Interviewer: The target is an anti-sigma factor antagonist from Variovorax, or possibly one domain of it: MEISSQTEGTHVLVINLREDNLDASNVAEFKETVLALIQPYAHVVLDLTGVKFIDSSGLGAMILCLRQLNARQGDIRLCNLSVTVLALFELMRMNRVFNIHSSREAAVASFG

The starting nanobody, numbered sequentially along its chain, is: EVQLVESGGGLVQAGGSLRLSCVASGIIVSKYLMAWYRQPPGNERDWVATIRKSSLLYADSVKGRFTVSRDNAKNTLYLQMNSLEPEDTATYYCWDSKDMIWGQGTLVTVSS

A model of the two together, with the target as the first chain:
Amino acid sequence: MEISSQTEGTHVLVINLREDNLDASNVAEFKETVLALIQPYAHVVLDLTGVKFIDSSGLGAMILCLRQLNARQGDIRLCNLSVTVLALFELMRMNRVFNIHSSREAAVASFG
Amino acid sequence: EVQLVESGGGLVQAGGSLRLSCVASGIIVSKYLMAWYRQPPGNERDWVATIRKSSLLYADSVKGRFTVSRDNAKNTLYLQMNSLEPEDTATYYCWDSKDMIWGQGTLVTVSS
């Protein structure tokens, strides 16, 4: 699984998922990897540039990450959703669940 | 009864190398995602590296200089640290994805 991460600003973790999709084929690896990456952070940005499709298991994994961060008064915020993925999020009302931004810079700035 | 015990820390000159060990009991290191973190003095804990099966991920700050590995027969996780810089000074912790626990940490001090 192609994932990269870096710290920006005042201890904000930016995660780049470099996969075409987040679905049942890769969701187990995504969950384990992201849960490990976020352990020392309260503020996380997930950059979905290049992700073309997310299924229900992928959404569930993202919600799990959100719950873990919320439990320690943090958040995971999203950016760079494709038109197709954004439309899916709006249909599923995930735009009510996640804080979504049009750019990585905007998402990082939203923490502070 | 799961335990993670880090060792191998010490004082080293800039440009030098160290190998850290994390001996695990109560968990099989090859079955689960394992990770290294570090906490510089007076600062927040940061992610360093992750190993899951054959998949390896590194923080950008250590990529090319640090290598994670396992010895499955010894149930031990390693962090090989090369080309050390004063900014690498920190207490290093290992972590397991199954129990989400930390070891006690091992201190690495890099002198200029």

Designer: Nothing here is measured in an assay; all structures and effects on binding are a model's predictions.

Interviewer: What does M100->Q do in the binder's CDR3?

Designer: It ranks worse than the starting design, our reference. M100 only grazes the target's Q39 and Q68. Glutamine could hydrogen-bond to them, but the model cannot place this mutant with confidence, and the old contacts don't explain why.

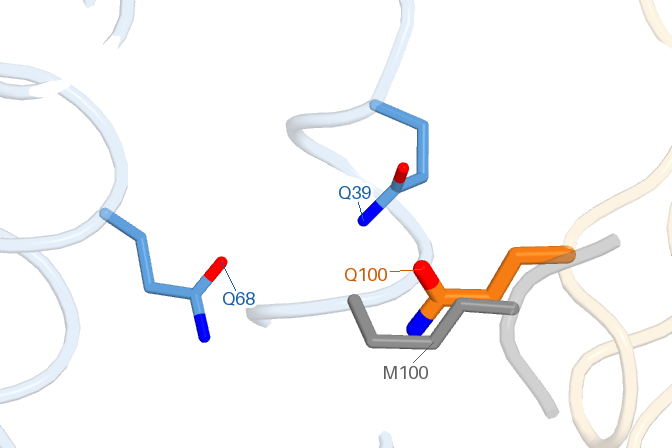
M100->Q near target Q39 and Q68, with the old side chain gray, the new one orange and target residues blue. Dashes in these pictures mark polar contacts in a single prediction; some don't hold up in repeat predictions, and the text doesn't count them.

Interviewer: And W95->N, also in CDR3?

Designer: That ranks far lower. The broad ring of W95 rests against the target's A36 and Q39, and the mutant has no reliable binding position. A small, polar asparagine probably leaves that stretch of helix uncovered.

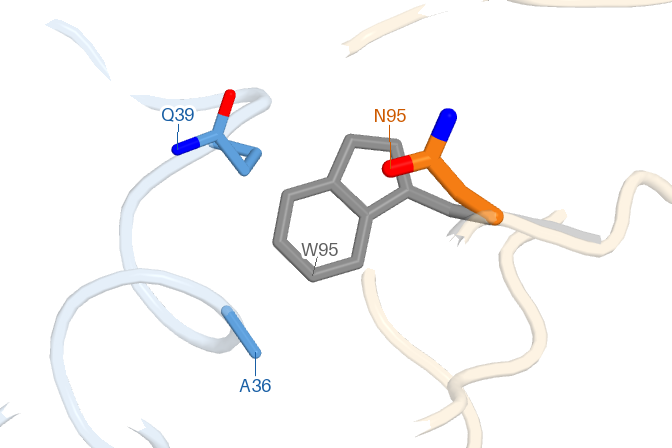
W95->N laid onto the reference pose, with target A36 and Q39.

Interviewer: What about L57->H in CDR2?

Designer: The mutant ranks worse. L57 makes a hydrophobic contact with I3, on a target strand, and with histidine the docking becomes uncertain. A rigid, more polar ring may suit this spot poorly.

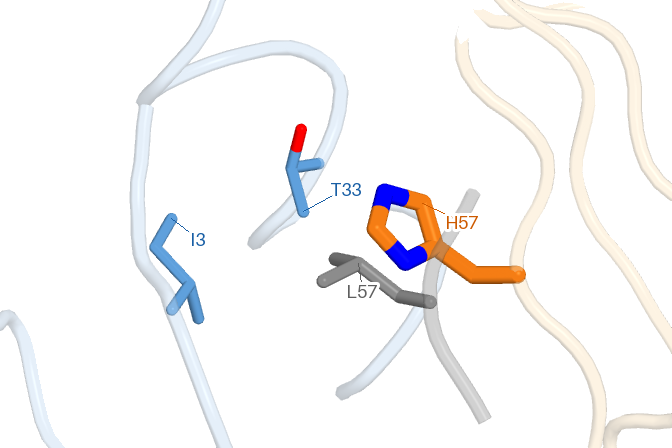
L57->H with target I3 and T33.

Interviewer: How does R52->N + L57->V fare?

Designer: Far worse than the reference. R52, in CDR2, lies along the target's E29 and E32 and forms a salt bridge with E32. Asparagine lacks that charge and reach, while valine offers target I3 a shorter side chain. No dependable pose emerges, and either mutation could be responsible.

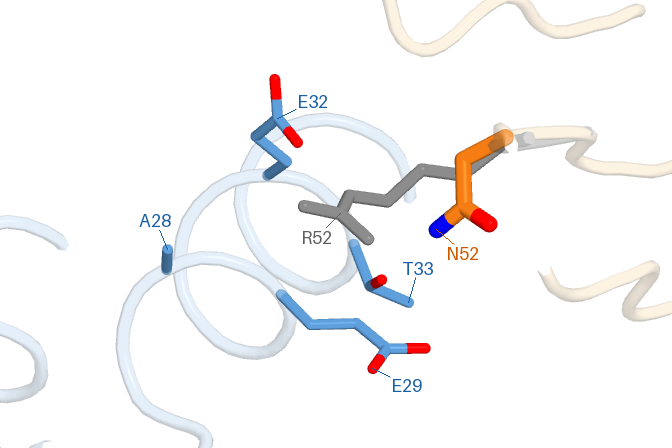
R52->N laid onto the reference pose, with target A28, E29, E32 and T33.

Interviewer: Take L33->F in CDR1 with a CDR2 change: L33->F + S55->N.

Designer: The pair ranks much lower. L33 fits against the target's E32 and A36, whereas S55 just brushes target E29. Phenylalanine may crowd the helix, but the model settles on no arrangement, and I can't separate the two effects.

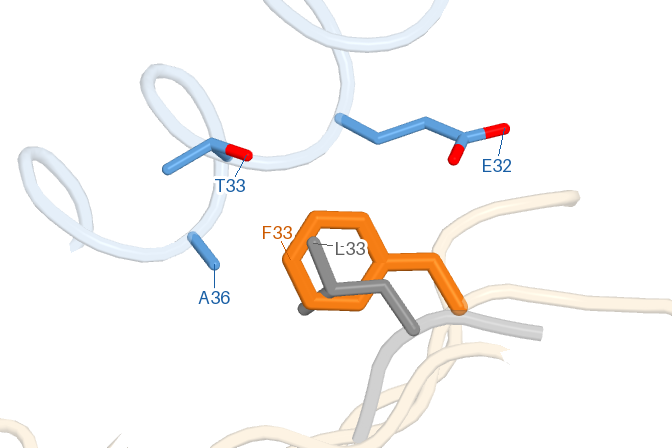
L33->F with target E32, T33 and A36.

Interviewer: What happens with R52->N + W95->Q?

Designer: It ranks far worse, without a trustworthy pose. The binder gives up both the charge that pairs with target E32 and the ring that covers A36 and Q39. Either loss might be enough.

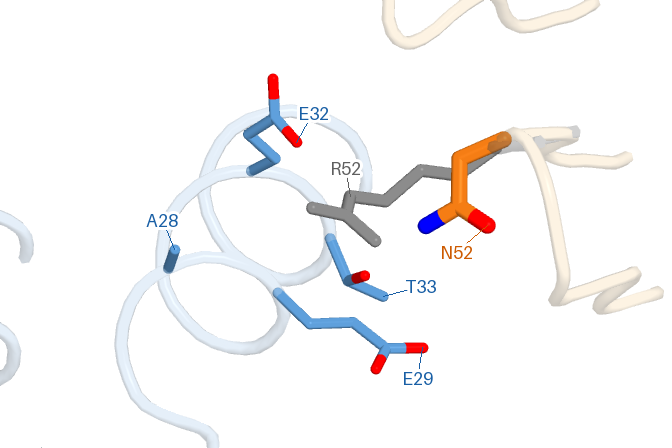
R52->N laid onto the reference pose, with target A28, E29, E32 and T33.

Interviewer: And L57->M?

Designer: This ranks better and becomes the reference. Where leucine meets the target's I3, methionine lies against T33 on the helix. Elsewhere, binder W95 gains target L35, and M100 settles against Q68. Binder L33 loses target A36, and framework R45 loses its contact with P40 and its backbone hydrogen bond to H11. A flexible, nonpolar chain may let the binder seat itself better on the helix, which histidine apparently cannot do.

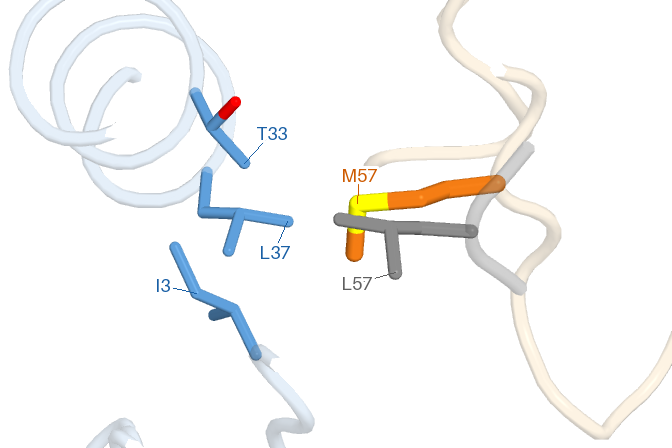
L57->M with target I3, T33 and L37.

Interviewer: On that reference, what does I28->D + M100->Q do?

Designer: It ranks higher, so both mutations carry forward. Position 28, in CDR1, has no lasting target contact before or after. Q100 turns methionine's simple contact with target Q68 into hydrogen bonds to both Q39 and Q68, although binder E44 loses target H11. Amides pair well because each can donate and accept hydrogen bonds. Yet M100->Q alone ranks worse in the starting design, so the gain may depend on M57, on D28 or on both.

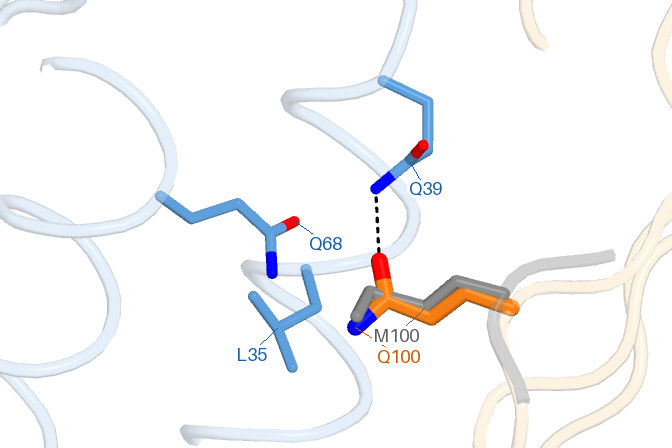
M100->Q with target L35, Q39 and Q68.

Interviewer: How about R52->H?

Designer: It ranks far below the reference, and its placement is unresolved. Histidine is shorter than arginine and mostly uncharged at neutral pH, so it probably cannot keep the salt bridge to target E32. As the only mutation, it shows that position 52 matters in its own right.

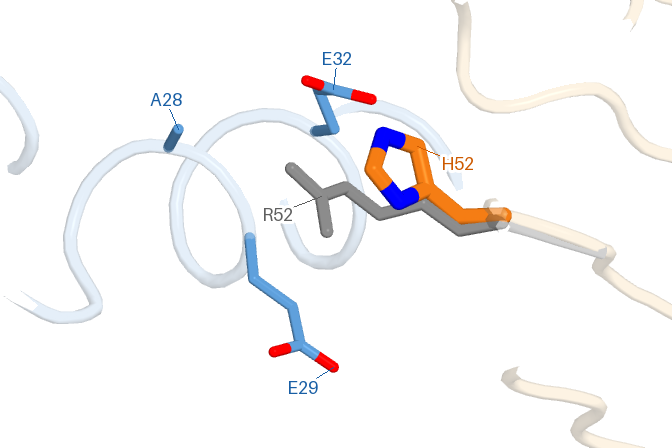
R52->H laid onto the reference pose, with target A28, E29 and E32.

Interviewer: And R52->K + S55->L?

Designer: That mutant ranks far worse, with no convincing docked position. Lysine keeps the positive charge but lacks arginine's flat, branched tip, which may matter against the target's E29 and E32. Leucine also puts a greasy group beside the acidic E29, so lysine can't be blamed alone.

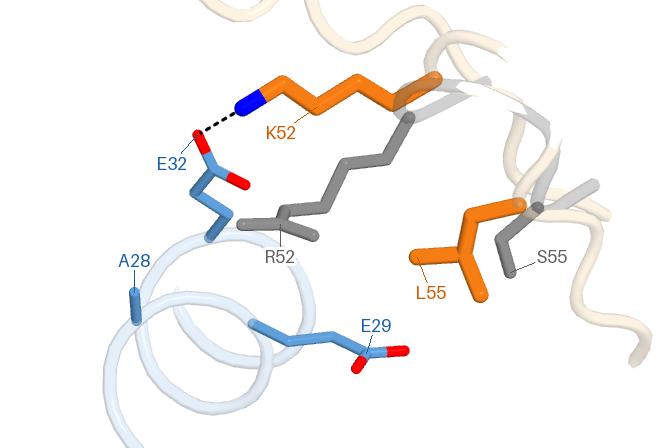
R52->K + S55->L with target A28, E29 and E32.

Interviewer: What does S97->I do in CDR3?

Designer: It ranks much lower. In the reference, the small S97 sits against target E32; with isoleucine, the model no longer finds a clear fit. A branched hydrophobic group may crowd the glutamate that binder R52 pairs with.

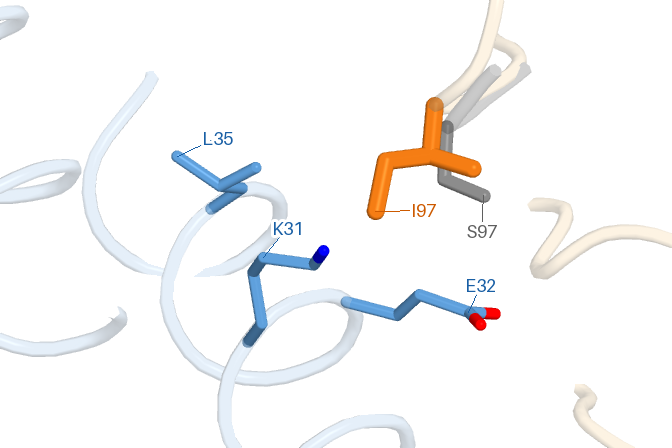
S97->I laid onto the reference pose, with target K31, E32 and L35.

Interviewer: What is the result of S55->R + W95->F?

Designer: A far worse rank. R55 does form a salt bridge with target E29, but F95 keeps only A36, where tryptophan also reaches L35 and Q39. The binder shifts, and its framework residues 44 to 46 pick up contacts with target H11. Meanwhile binder L33 loses a backbone hydrogen bond to target E32, S97 loses E32 too, and Y37 loses Q39. I suspect the smaller ring, though neither mutation is isolated.

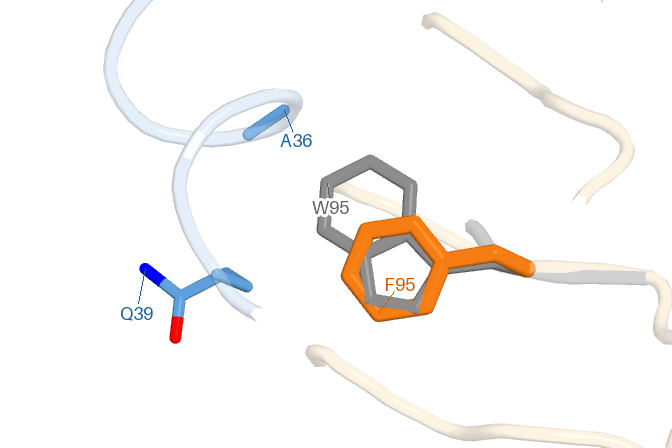
W95->F with target A36 and Q39, the old binder laid onto the new pose.

Interviewer: And L33->N?

Designer: Far lower than the reference. L33 now nestles against the target's E32 and T33 and hydrogen-bonds to E32 through backbone. Asparagine is similar in size but polar, and the pose becomes doubtful. Leucine's nonpolar bulk probably helps hold that part of the binder against the helix.

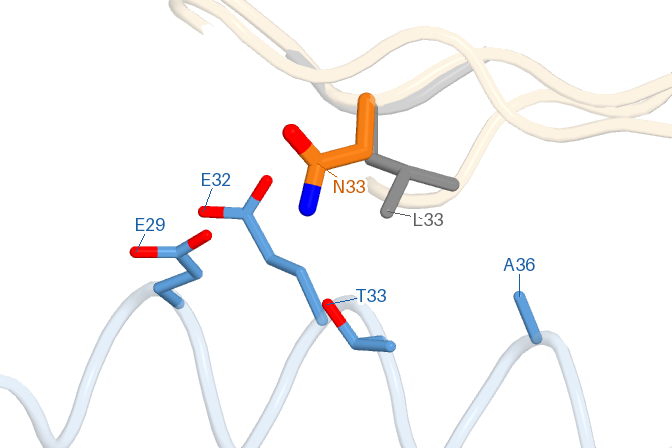
L33->N laid onto the reference pose, with target E29, E32, T33 and A36.

Interviewer: What about S55->K?

Designer: It ranks better and is the new reference. Serine hardly reaches target E29, whereas lysine forms a salt bridge with it and a hydrogen bond to the backbone of target M1. A long, positive side chain seems to suit this acidic edge, and the other contacts stay in place.

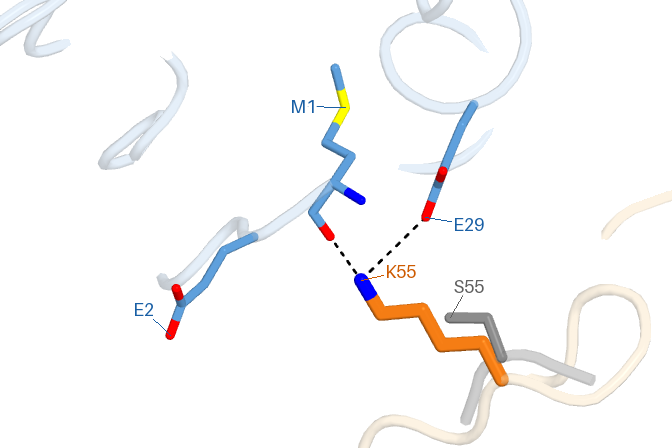
S55->K with target M1, E2 and E29.

Interviewer: How does L33->T + R52->Y compare?

Designer: It ranks far worse. The binder's new threonine hydrogen-bonds to target E32, but leucine's close fit against E32 and T33 is gone. Tyrosine touches E32 without arginine's salt bridge or its contact with E29. Binder R45 regains target P40, while S97 loses E32 and Q100 loses both hydrogen bonds. The disturbance reaches CDR3, and either mutation could cause it.

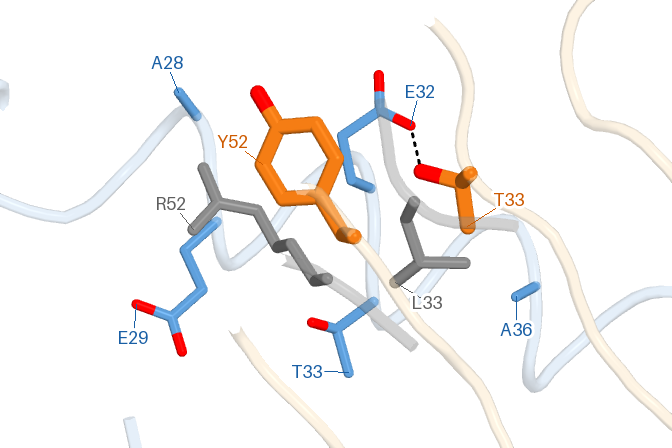
L33->T + R52->Y with target A28, E29, E32, T33 and A36.

Interviewer: And L33->N + K55->R?

Designer: This ranks much lower, with no well-defined pose. The binder gives up the leucine against target E32 and T33 and the lysine linking M1 and E29. L33->N already ranks far worse alone, so this says little about arginine at 55.

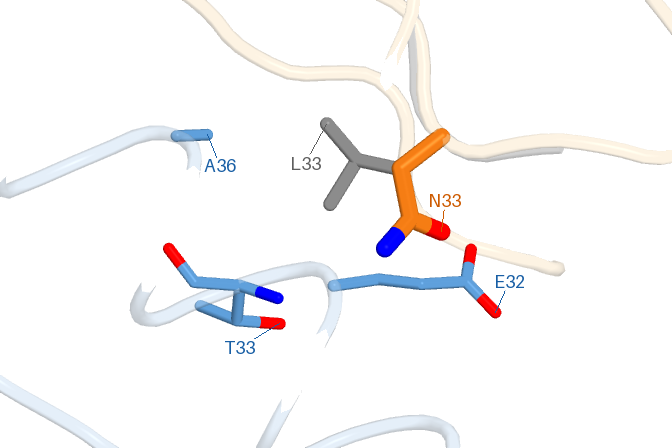
L33->N laid onto the reference pose, with target E32, T33 and A36.

Interviewer: Which design is best overall?

Designer: The one carrying I28->D + S55->K + L57->M + M100->Q. It ranks far better than the start, and its interface is predicted with confidence. Its sequence is: EVQLVESGGGLVQAGGSLRLSCVASGIDVSKYLMAWYRQPPGNERDWVATIRKSKLMYADSVKGRFTVSRDNAKNTLYLQMNSLEPEDTATYYCWDSKDQIWGQGTLVTVSS

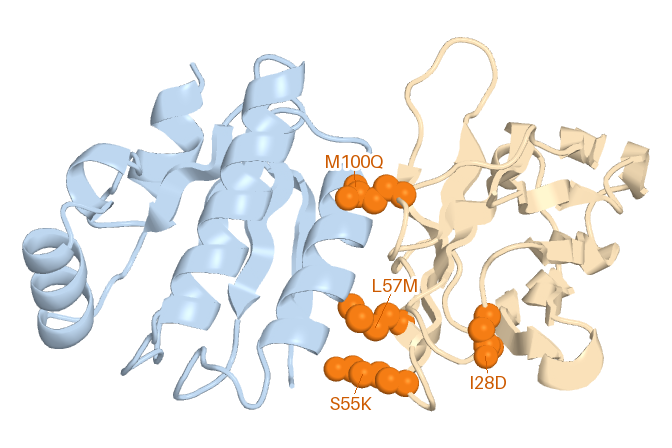
The whole final complex, target pale blue and binder pale orange, with side chains that differ from the start as orange spheres.

Interviewer: So what does this target want from a binder?

Designer: The predictions favor covering its helical face from E29 to Q39. At the acidic end, they favor positive charge: binder R52 for target E32, and K55 for E29. In the middle, they favor nonpolar side chains: L33 against target E32 and T33, flexible M57 against T33, and the large W95 across L35, A36 and Q39. Binder position 97 does better as a small serine. An amide at 100 pairs with target Q39 and Q68, though it is favored only alongside M57 and D28.

The binder's framework contributes too, with Y37 hydrogen-bonding to the backbone of target A36, W47 against L37 and W102 against Q39, although no mutant tests them.

The predictions argue against replacing binder R52, shrinking W95, putting asparagine at 33 or histidine at 57, or adding hydrophobic bulk at 97. A new salt bridge or hydrogen bond does not rescue the mutants that lose these central contacts.